# A nanobody against a Stenotrophomonas DUF1488 protein

The binder, a nanobody, covers a surface of strands, loops and helix on a DUF1488 domain-containing protein from Stenotrophomonas. Aromatic and aliphatic side chains lie here alongside charged ones. All structures and outcomes below come from computation, not from experiment.

Target sequence: MSEEWIIQIQGYIRRGDARIAAEVCVSTPESVAGETEYRCRVRLSPFWGREVEIAGMDSQQAEKLATDFAKSIIGDELLEDEAGQRIQW

Starting binder: QVQLAETGGGLVQPGGARTLSCAASESSDNILMMGWYRQAPGKPRELVAEIYDVGKTVYGDSLKGRFTISRDNAANTVNLQMNNLAPEDTALYYCNALIYRDYRGYHYWGQGTQVTVSS

Folding the sequences together gives this model.
């Protein structure tokens, strides 16, 4: 009940020789009442000021699709910590 | 296919100012980031400035304080204000946009607009 995110990363995205602060959050999949689908909420700062929902036929698929979506936007090799080390996610 | 149209290039005197504009054919709801890169002869292409949908900006290391990027509420236009221009700012300036489509991000590039700083 206390956990809302299966991915929650505060880091930086490398942009040429500069970087910009970024946040990547993917929620625990939630079922919708009366439906079989599961949904993850995805937050990707600085790309949006809102969350995007990604649906899957089960919780595992929802997680995979939401994570793949986030990586497509960010470029997963470009996410780094404060020291400049690539963050695996 | 998305089109990016750059305007505002040309000849400018050292110390002068110039504004570049880039208009995208894509709806602003799908544009996650717009920005400018530049390439001078014999040099690699380098980041000038980017502005993200949430309004955050990033600038190339040597360009802060002289260049300002902004996004027009007309939604599909980004502007680069360049002040106190010097000969080393002479380059072909390219507009770039990151556009969301089908749950993926795609980068698009303009053809470039030339800025030449000379006396």
């Amino acid at each position: 009940m206390s956990e809302e995110w299966i991915i929650q990363i505060q880091g930086y995205i490398r942009r040429g020789d500069a970087r910009i602060a970024a946040e990547v959050c993917v929620s625990t999949p939630e079922s919708v009442a009366g439906e079989t689908e599961y949904r993850c909420r995805v937050r990707l700062s600085p790309f949006w000021g809102r969350e995007v929902e990604i649906a899957g036929m089960d919780s595992q698929q929802a997680e995979k699709l939401a994570t793949d979506f986030a990586k497509s936007i960010i470029g997963d090799e470009l996410l780094e910590d404060e020291a400049g080390q690539r963050i695996q996610w | 296919q998305v089109q990016l149209a750059e305007t505002g290039g040309g000849l400018v005197q050292p110390g002068g100012a110039r504004t570049l504009s880039c208009a995208a054919s894509e709806s602003s709801d799908n544009i996650l980031m717009m920005g400018w890169y530049r390439q001078a002869p014999g040099k690699p292409r380098e980041l000038v400035a980017e502005i993200y949908d949430v309004g955050k900006t990033v600038y190339g290391d040597s360009l802060k304080g002289r260049f300002t990027i902004s996004r027009d509420n007309a939604a599909n236009t980004v502007n680069l204000q360049m002040n106190n221009l010097a000969p080393e700012d002479t380059a072909l300036y390219y507009c770039n946009a990151l556009i969301y489509r089908d749950y993926r991000g795609y980068h698009y590039w303009g053809q470039g607009t030339q800025v030449t700083v000379s006396s």

Residues are numbered sequentially along each chain, not by an antibody scheme.

## CDR2 and CDR3 at the starting interface

Of the binder's three recognition loops, CDR1 sets Leu32 against target Phe47, Trp48 and Ile73. CDR2 covers target Ile20 and Pro46 to Trp48, and its Glu50 forms a salt bridge with target Arg15. CDR3 reaches target Ile54, Phe69 and Ser72. This design is the first running best.

If Y52R with Y103H is tested, it should come out far behind the running best. Binder Tyr52 hydrogen-bonds to target Arg15 and rests against Ile20, Pro46 and Phe47, while binder Tyr103 leans on target Ile54. The variant has no reliable placement. An arginine beside target Arg15 may be repelled, but the histidine could also contribute.

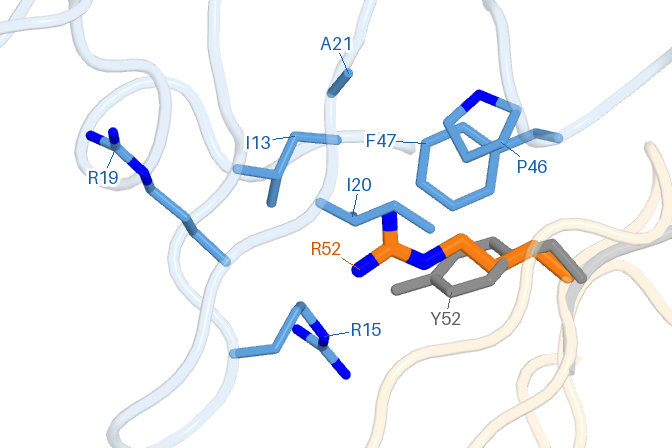
Y52R laid onto the earlier pose, with the old side chain gray, the new one orange and target residues, including Arg15, Ile20 and Phe47, blue. These views use one predicted model apiece and draw its polar contacts as dashes; the text goes by what most predictions agree on, which may be fewer bonds.

What Y52I with Y103F produces is much weaker predicted binding, with no dependable pose. Isoleucine stays hydrophobic but cannot hydrogen-bond to target Arg15, and phenylalanine keeps the ring that meets target Ile54 but drops the hydroxyl. Either loss could matter.

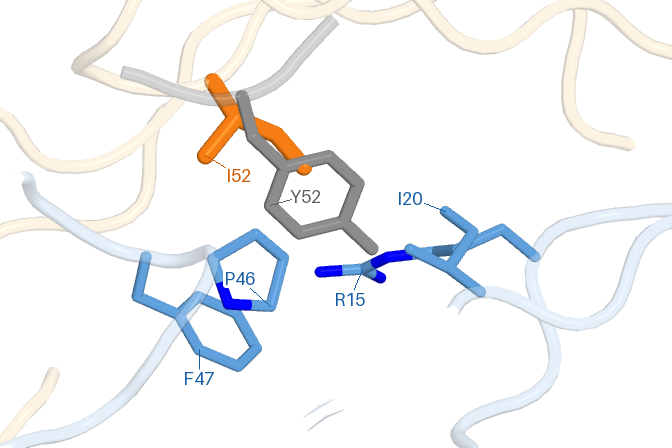
Y52I beside target Arg15, Ile20, Pro46 and Phe47.

Under D53E with G105S, interaction with the target is expected to be strongly disfavoured. Binder Asp53 only grazes target Pro46 to Trp48, whereas Gly105 in CDR3 makes a backbone hydrogen bond to target Ser72. No convincing complex emerges. Each mutation adds bulk, and serine may also restrict a backbone that glycine leaves free.

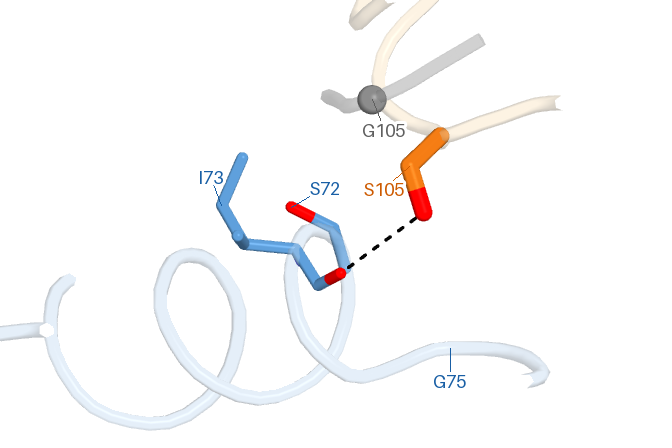
G105S near target Ser72, Ile73 and Gly75.

L98V with G105N should fall far behind the running best. Valine shortens a CDR3 side chain that reaches target Phe47, and asparagine may crowd the approach to target Ser72. With the variant's placement uncertain, these explanations remain guesses.

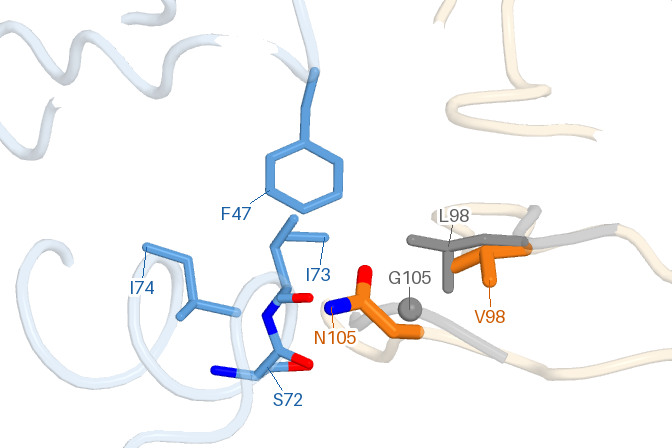
G105N and L98V laid onto the earlier pose, with target Phe47, Ser72 and Ile73.

What Y52W produces is tighter predicted binding, and it becomes the running best. Binder residue 52 gives up its hydrogen bond to target Arg15 and its contacts with Ile20 and Pro46, settling against Phe47, Trp48 and Ile73. The broad indole ring plausibly suits this hydrophobic cluster better.

The whole binder shifts too. Its Asp53 gains a salt bridge with target Arg50, its Tyr59 pairs backbones with target Asp17, and its Glu50 presses against target Arg15. In exchange, binder Leu32, Val54 and Leu98 release target Ile73, Pro46 and Phe47, respectively. One side chain can thus reorganize a whole interface.

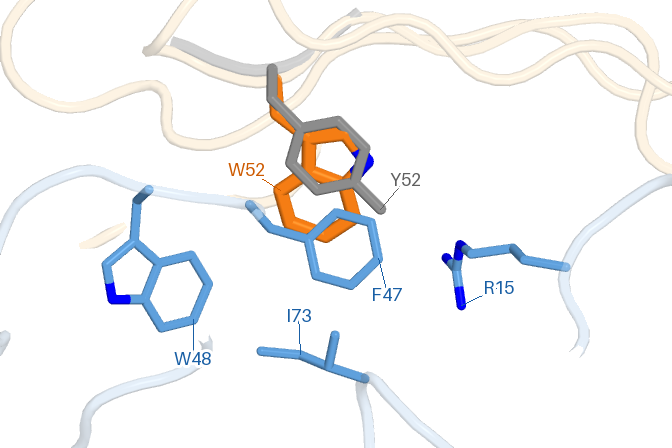
Y52W with the old binder laid onto the new pose, beside target Arg15, Phe47, Trp48 and Ile73.

## CDR2 beside the target's aromatic loop

With Trp52 carried forward, V54D with G105A is predicted to disfavour interaction strongly. Binder Val54 lies against target Trp48, while binder Gly105 now merely brushes target Ile54 and Phe69. The variant cannot be placed with confidence. Trading a nonpolar contact for a charge may be costly, as may stiffening CDR3.

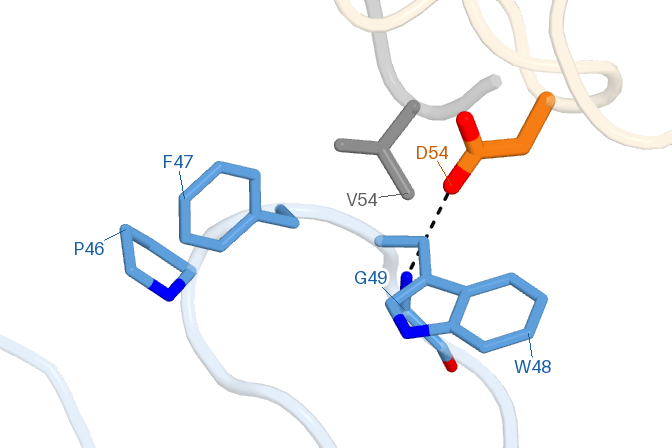
V54D beside target Pro46, Phe47, Trp48 and Gly49.

If V54D with K56S is tested, it should trail the running best by a wide margin. Besides replacing the valine on target Trp48, it removes the long lysine chain that rests on target Ile20. No trustworthy pose results, perhaps because CDR2 sheds too much nonpolar surface.

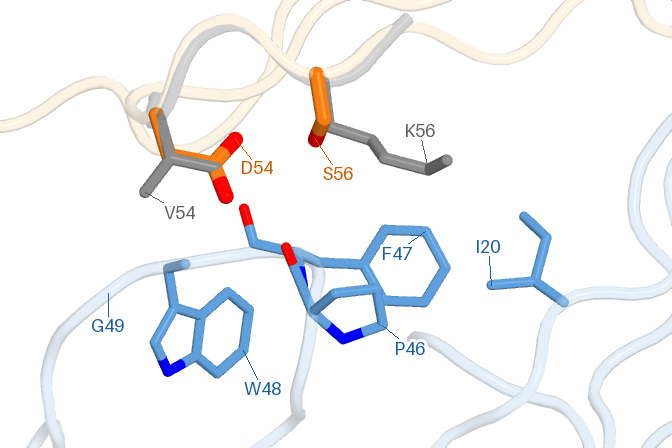
V54D and K56S laid onto the earlier pose, with target Ile20 and Pro46 to Gly49.

D29G with V54D produces much weaker modelled binding. In CDR1, Asp29 skims target Arg50, whereas glycine makes no lasting contact. Binder Asp54 forms a salt bridge with that arginine in a shifted pose, and binder Tyr100 and Gly105 regain target Phe69 and Ser72. However, binder Glu50 loses target Arg15, and binder Trp52 loses target Ile73. A new salt bridge has to be weighed against what is lost elsewhere.

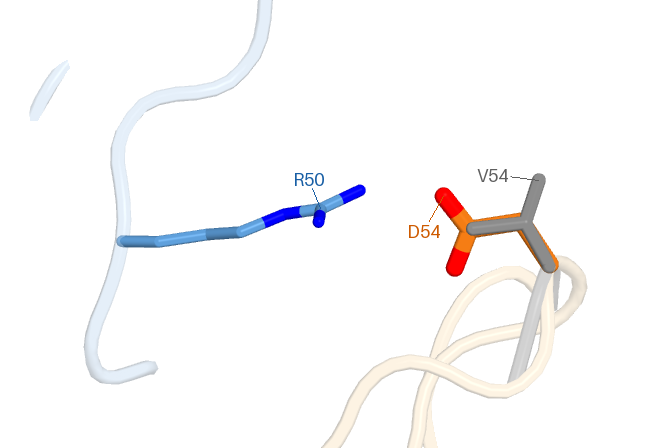
V54D and target Arg50, with the old binder laid onto the new pose.

## CDR3 along the target strand

Under K56S with Y103G, interaction is expected to be heavily disfavoured, and no clear pose is found. In the running best, binder Tyr103 hydrogen-bonds to target Arg39, lies across Arg39, Glu53 and Ala55, and pairs backbones with Ala55. Glycine removes the ring and may loosen that pairing, though the loss of binder Lys56 from target Ile20 could share the blame.

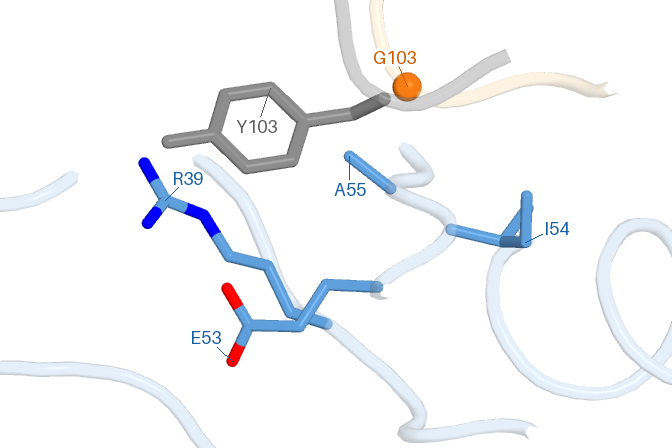
Y103G laid onto the earlier pose, with target Arg39, Glu53, Ile54 and Ala55.

W52Y with Y103G should come out far behind the running best. The pair shrinks the ring on target Phe47, Trp48 and Ile73 and deletes the one beside target Arg39. Weakening separate anchors at once could explain why the placement is unresolved.

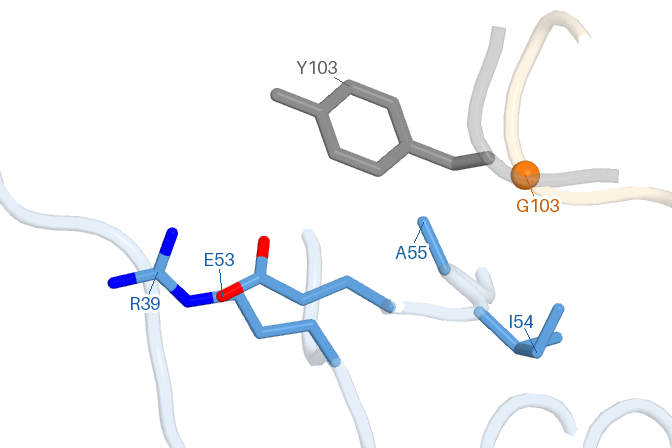
Y103G beside target Arg39, Glu53, Ile54 and Ala55.

What R104K produces is much weaker predicted binding. Binder Arg104 hydrogen-bonds to the backbone of target Ala55, while lysine only grazes target Glu53 and Ile54. Since the charge is unchanged, the reach and hydrogen-bonding geometry of arginine's guanidinium group probably matter here.

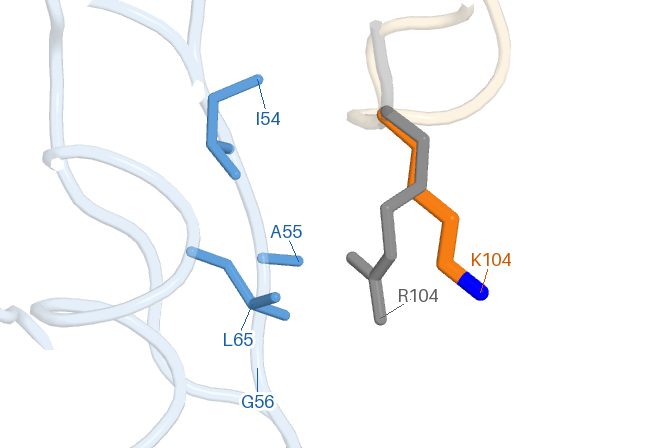
R104K near target Ile54, Ala55, Gly56 and Leu65.

## CDR1 and CDR2 around target Gly49 and Arg50

Under D29G alone, interaction is predicted to be strongly disfavoured, with no reliable pose. The faint contact between binder Asp29 and target Arg50 does not explain this, though glycine might make CDR1 too flexible. The earlier result for D29G with V54D therefore cannot be pinned on V54D.

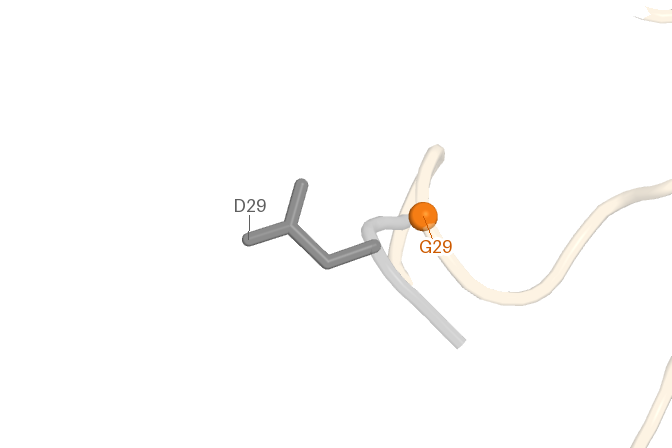
D29G, with no target residue close enough to be drawn.

If V54D with R101K is tested, it should come out ahead of the running best, and both mutations are carried forward. Where valine leaned on target Trp48, binder Asp54 hydrogen-bonds to the backbone of target Gly49. Binder residue 101, in CDR3, makes no persistent contact as either arginine or lysine.

Elsewhere, binder Leu32 meets target Arg50, and binder Asp53 and Asp61 gain hydrogen bonds to target Trp48 and the Asp17 backbone, respectively. Binder Glu50 and Lys56 lose their packing against target Arg15 and Ile20. A carboxylate suits an exposed backbone amide, but neither mutation is tried alone, and V54D fares badly with its earlier partners. The credit belongs to the pair.

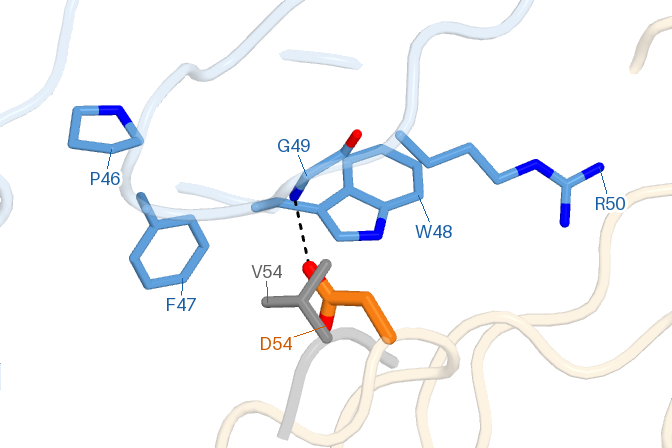
V54D with target Pro46, Phe47, Trp48, Gly49 and Arg50.

W52Y with K56A produces much weaker computed binding. Binder Tyr52 returns to target Arg15, Ile20 and Pro46, keeping Phe47 but leaving Trp48 and Ile73. Binder residue 56 moves from target Phe47 to Ile20. The shifted binder gains a hydrogen bond from its framework Tyr37 to target Arg15, but its Leu32, Asp53 and Asp54 lose their holds on target Arg50, Trp48 and Gly49.

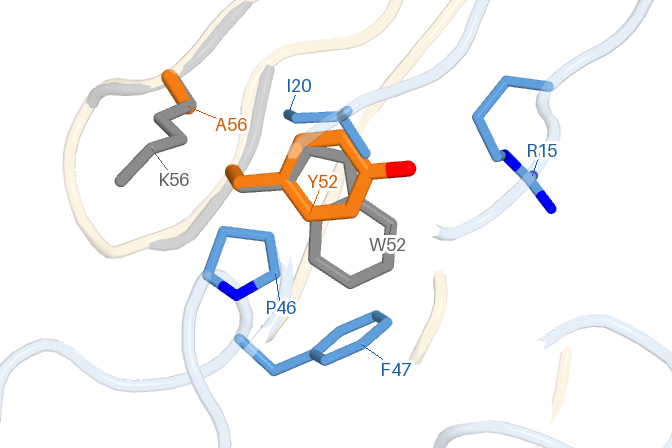
W52Y and K56A with the old binder laid onto the new pose, beside target Arg15, Ile20, Pro46 and Phe47.

Under D54H, interaction is expected to be sharply disfavoured, and the pose is uncertain. Histidine is bulkier than aspartate and mostly neutral, so it may be unable to reproduce the bond to the backbone of target Gly49.

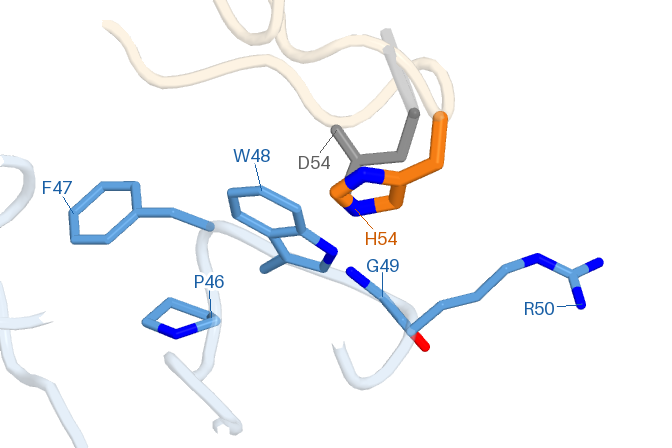
D54H beside the target loop from Pro46 to Arg50.

## Aromatic side chains across CDR2 and CDR3

D54F with Y103W should land far behind the running best. Phenylalanine's side chain cannot hydrogen-bond to target Gly49, and tryptophan alters the shape and polar group presented to target Arg39. No dependable complex appears, suggesting that extra aromatic surface is not useful everywhere.

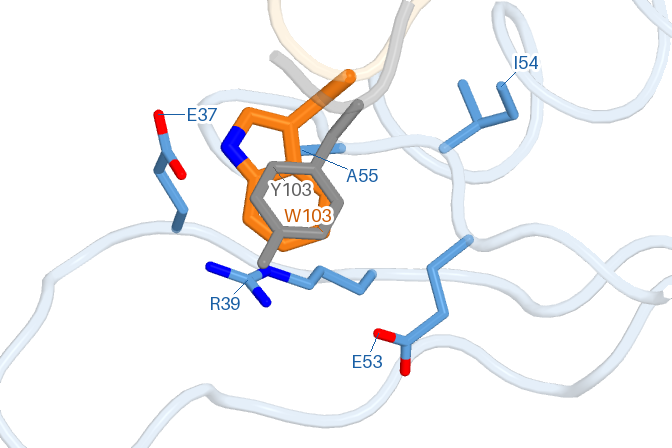
Y103W laid onto the earlier pose, with target Glu37, Arg39 and Glu53 to Ala55.

What W52Y alone produces is much weaker predicted binding. Tyrosine keeps target Phe47 but loses Trp48 and Ile73. As the pose shifts, binder Lys56 picks up target Pro46, while binder Leu32, Asp53 and Asp54 again lose their links to target Arg50, Trp48 and Gly49. Tryptophan thus appears to position its neighbours as well as make its own contacts.

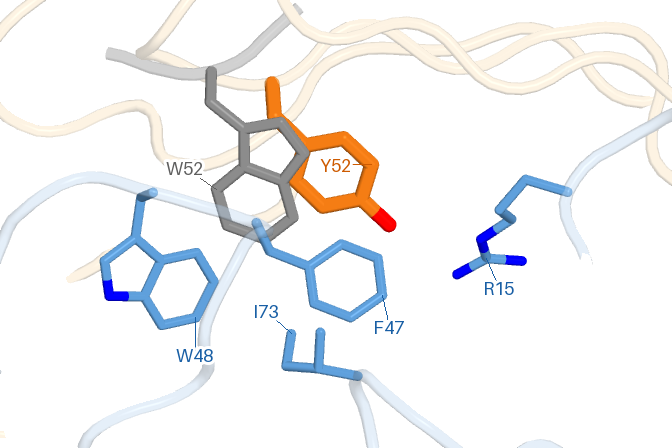
W52Y with target Arg15, Phe47, Trp48 and Ile73.

Under Y100D, interaction is predicted to be strongly disfavoured, with no credible placement. Binder Tyr100 lies along target Val52, Glu53 and Ile54 and hydrogen-bonds to the Glu53 backbone. Aspartate removes the ring, and its charge may be repelled by that glutamate.

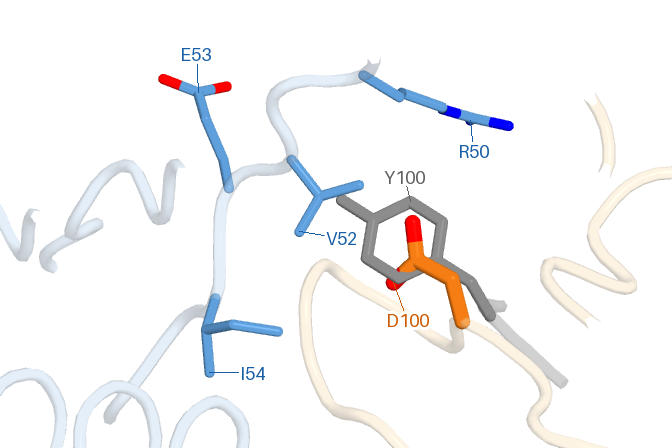
Y100D laid onto the earlier pose, with target Arg50, Val52, Glu53 and Ile54.

## The interface as a whole

The best design overall carries Y52W, V54D and R101K. It is predicted to be far better than the start, although confidence in its modelled interface is only moderate.

Final binder: QVQLAETGGGLVQPGGARTLSCAASESSDNILMMGWYRQAPGKPRELVAEIWDDGKTVYGDSLKGRFTISRDNAANTVNLQMNNLAPEDTALYYCNALIYKDYRGYHYWGQGTQVTVSS

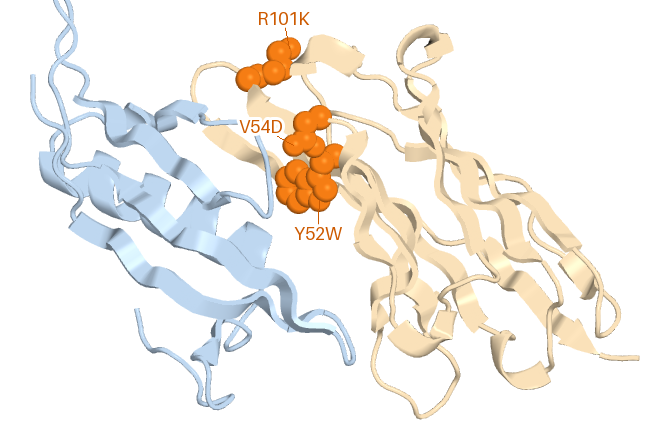
The whole final complex, with the target pale blue, the binder pale orange and side chains that differ from the start as orange spheres.

The predictions favour tryptophan at binder position 52, set against target Phe47, Trp48 and Ile73. Beside it, they favour short acidic side chains: binder Asp53 for target Trp48 and Arg50, and binder Asp54, when accompanied by Lys101, for the backbone of target Gly49. Along the target strand from Val52 to Ala55, they favour binder Tyr100 and Arg104, which combine packing with hydrogen bonds to the backbone. Binder Tyr103 appears to belong with them, although it is only ever changed alongside another residue. Binder Leu32 and Glu50 also contact the target but are never varied.

The same predictions argue against tyrosine at binder position 52, histidine at 54, aspartate at 100 and lysine at 104. They also argue against glycine at binder position 29, a reminder that a residue with little target contact is not necessarily free to change.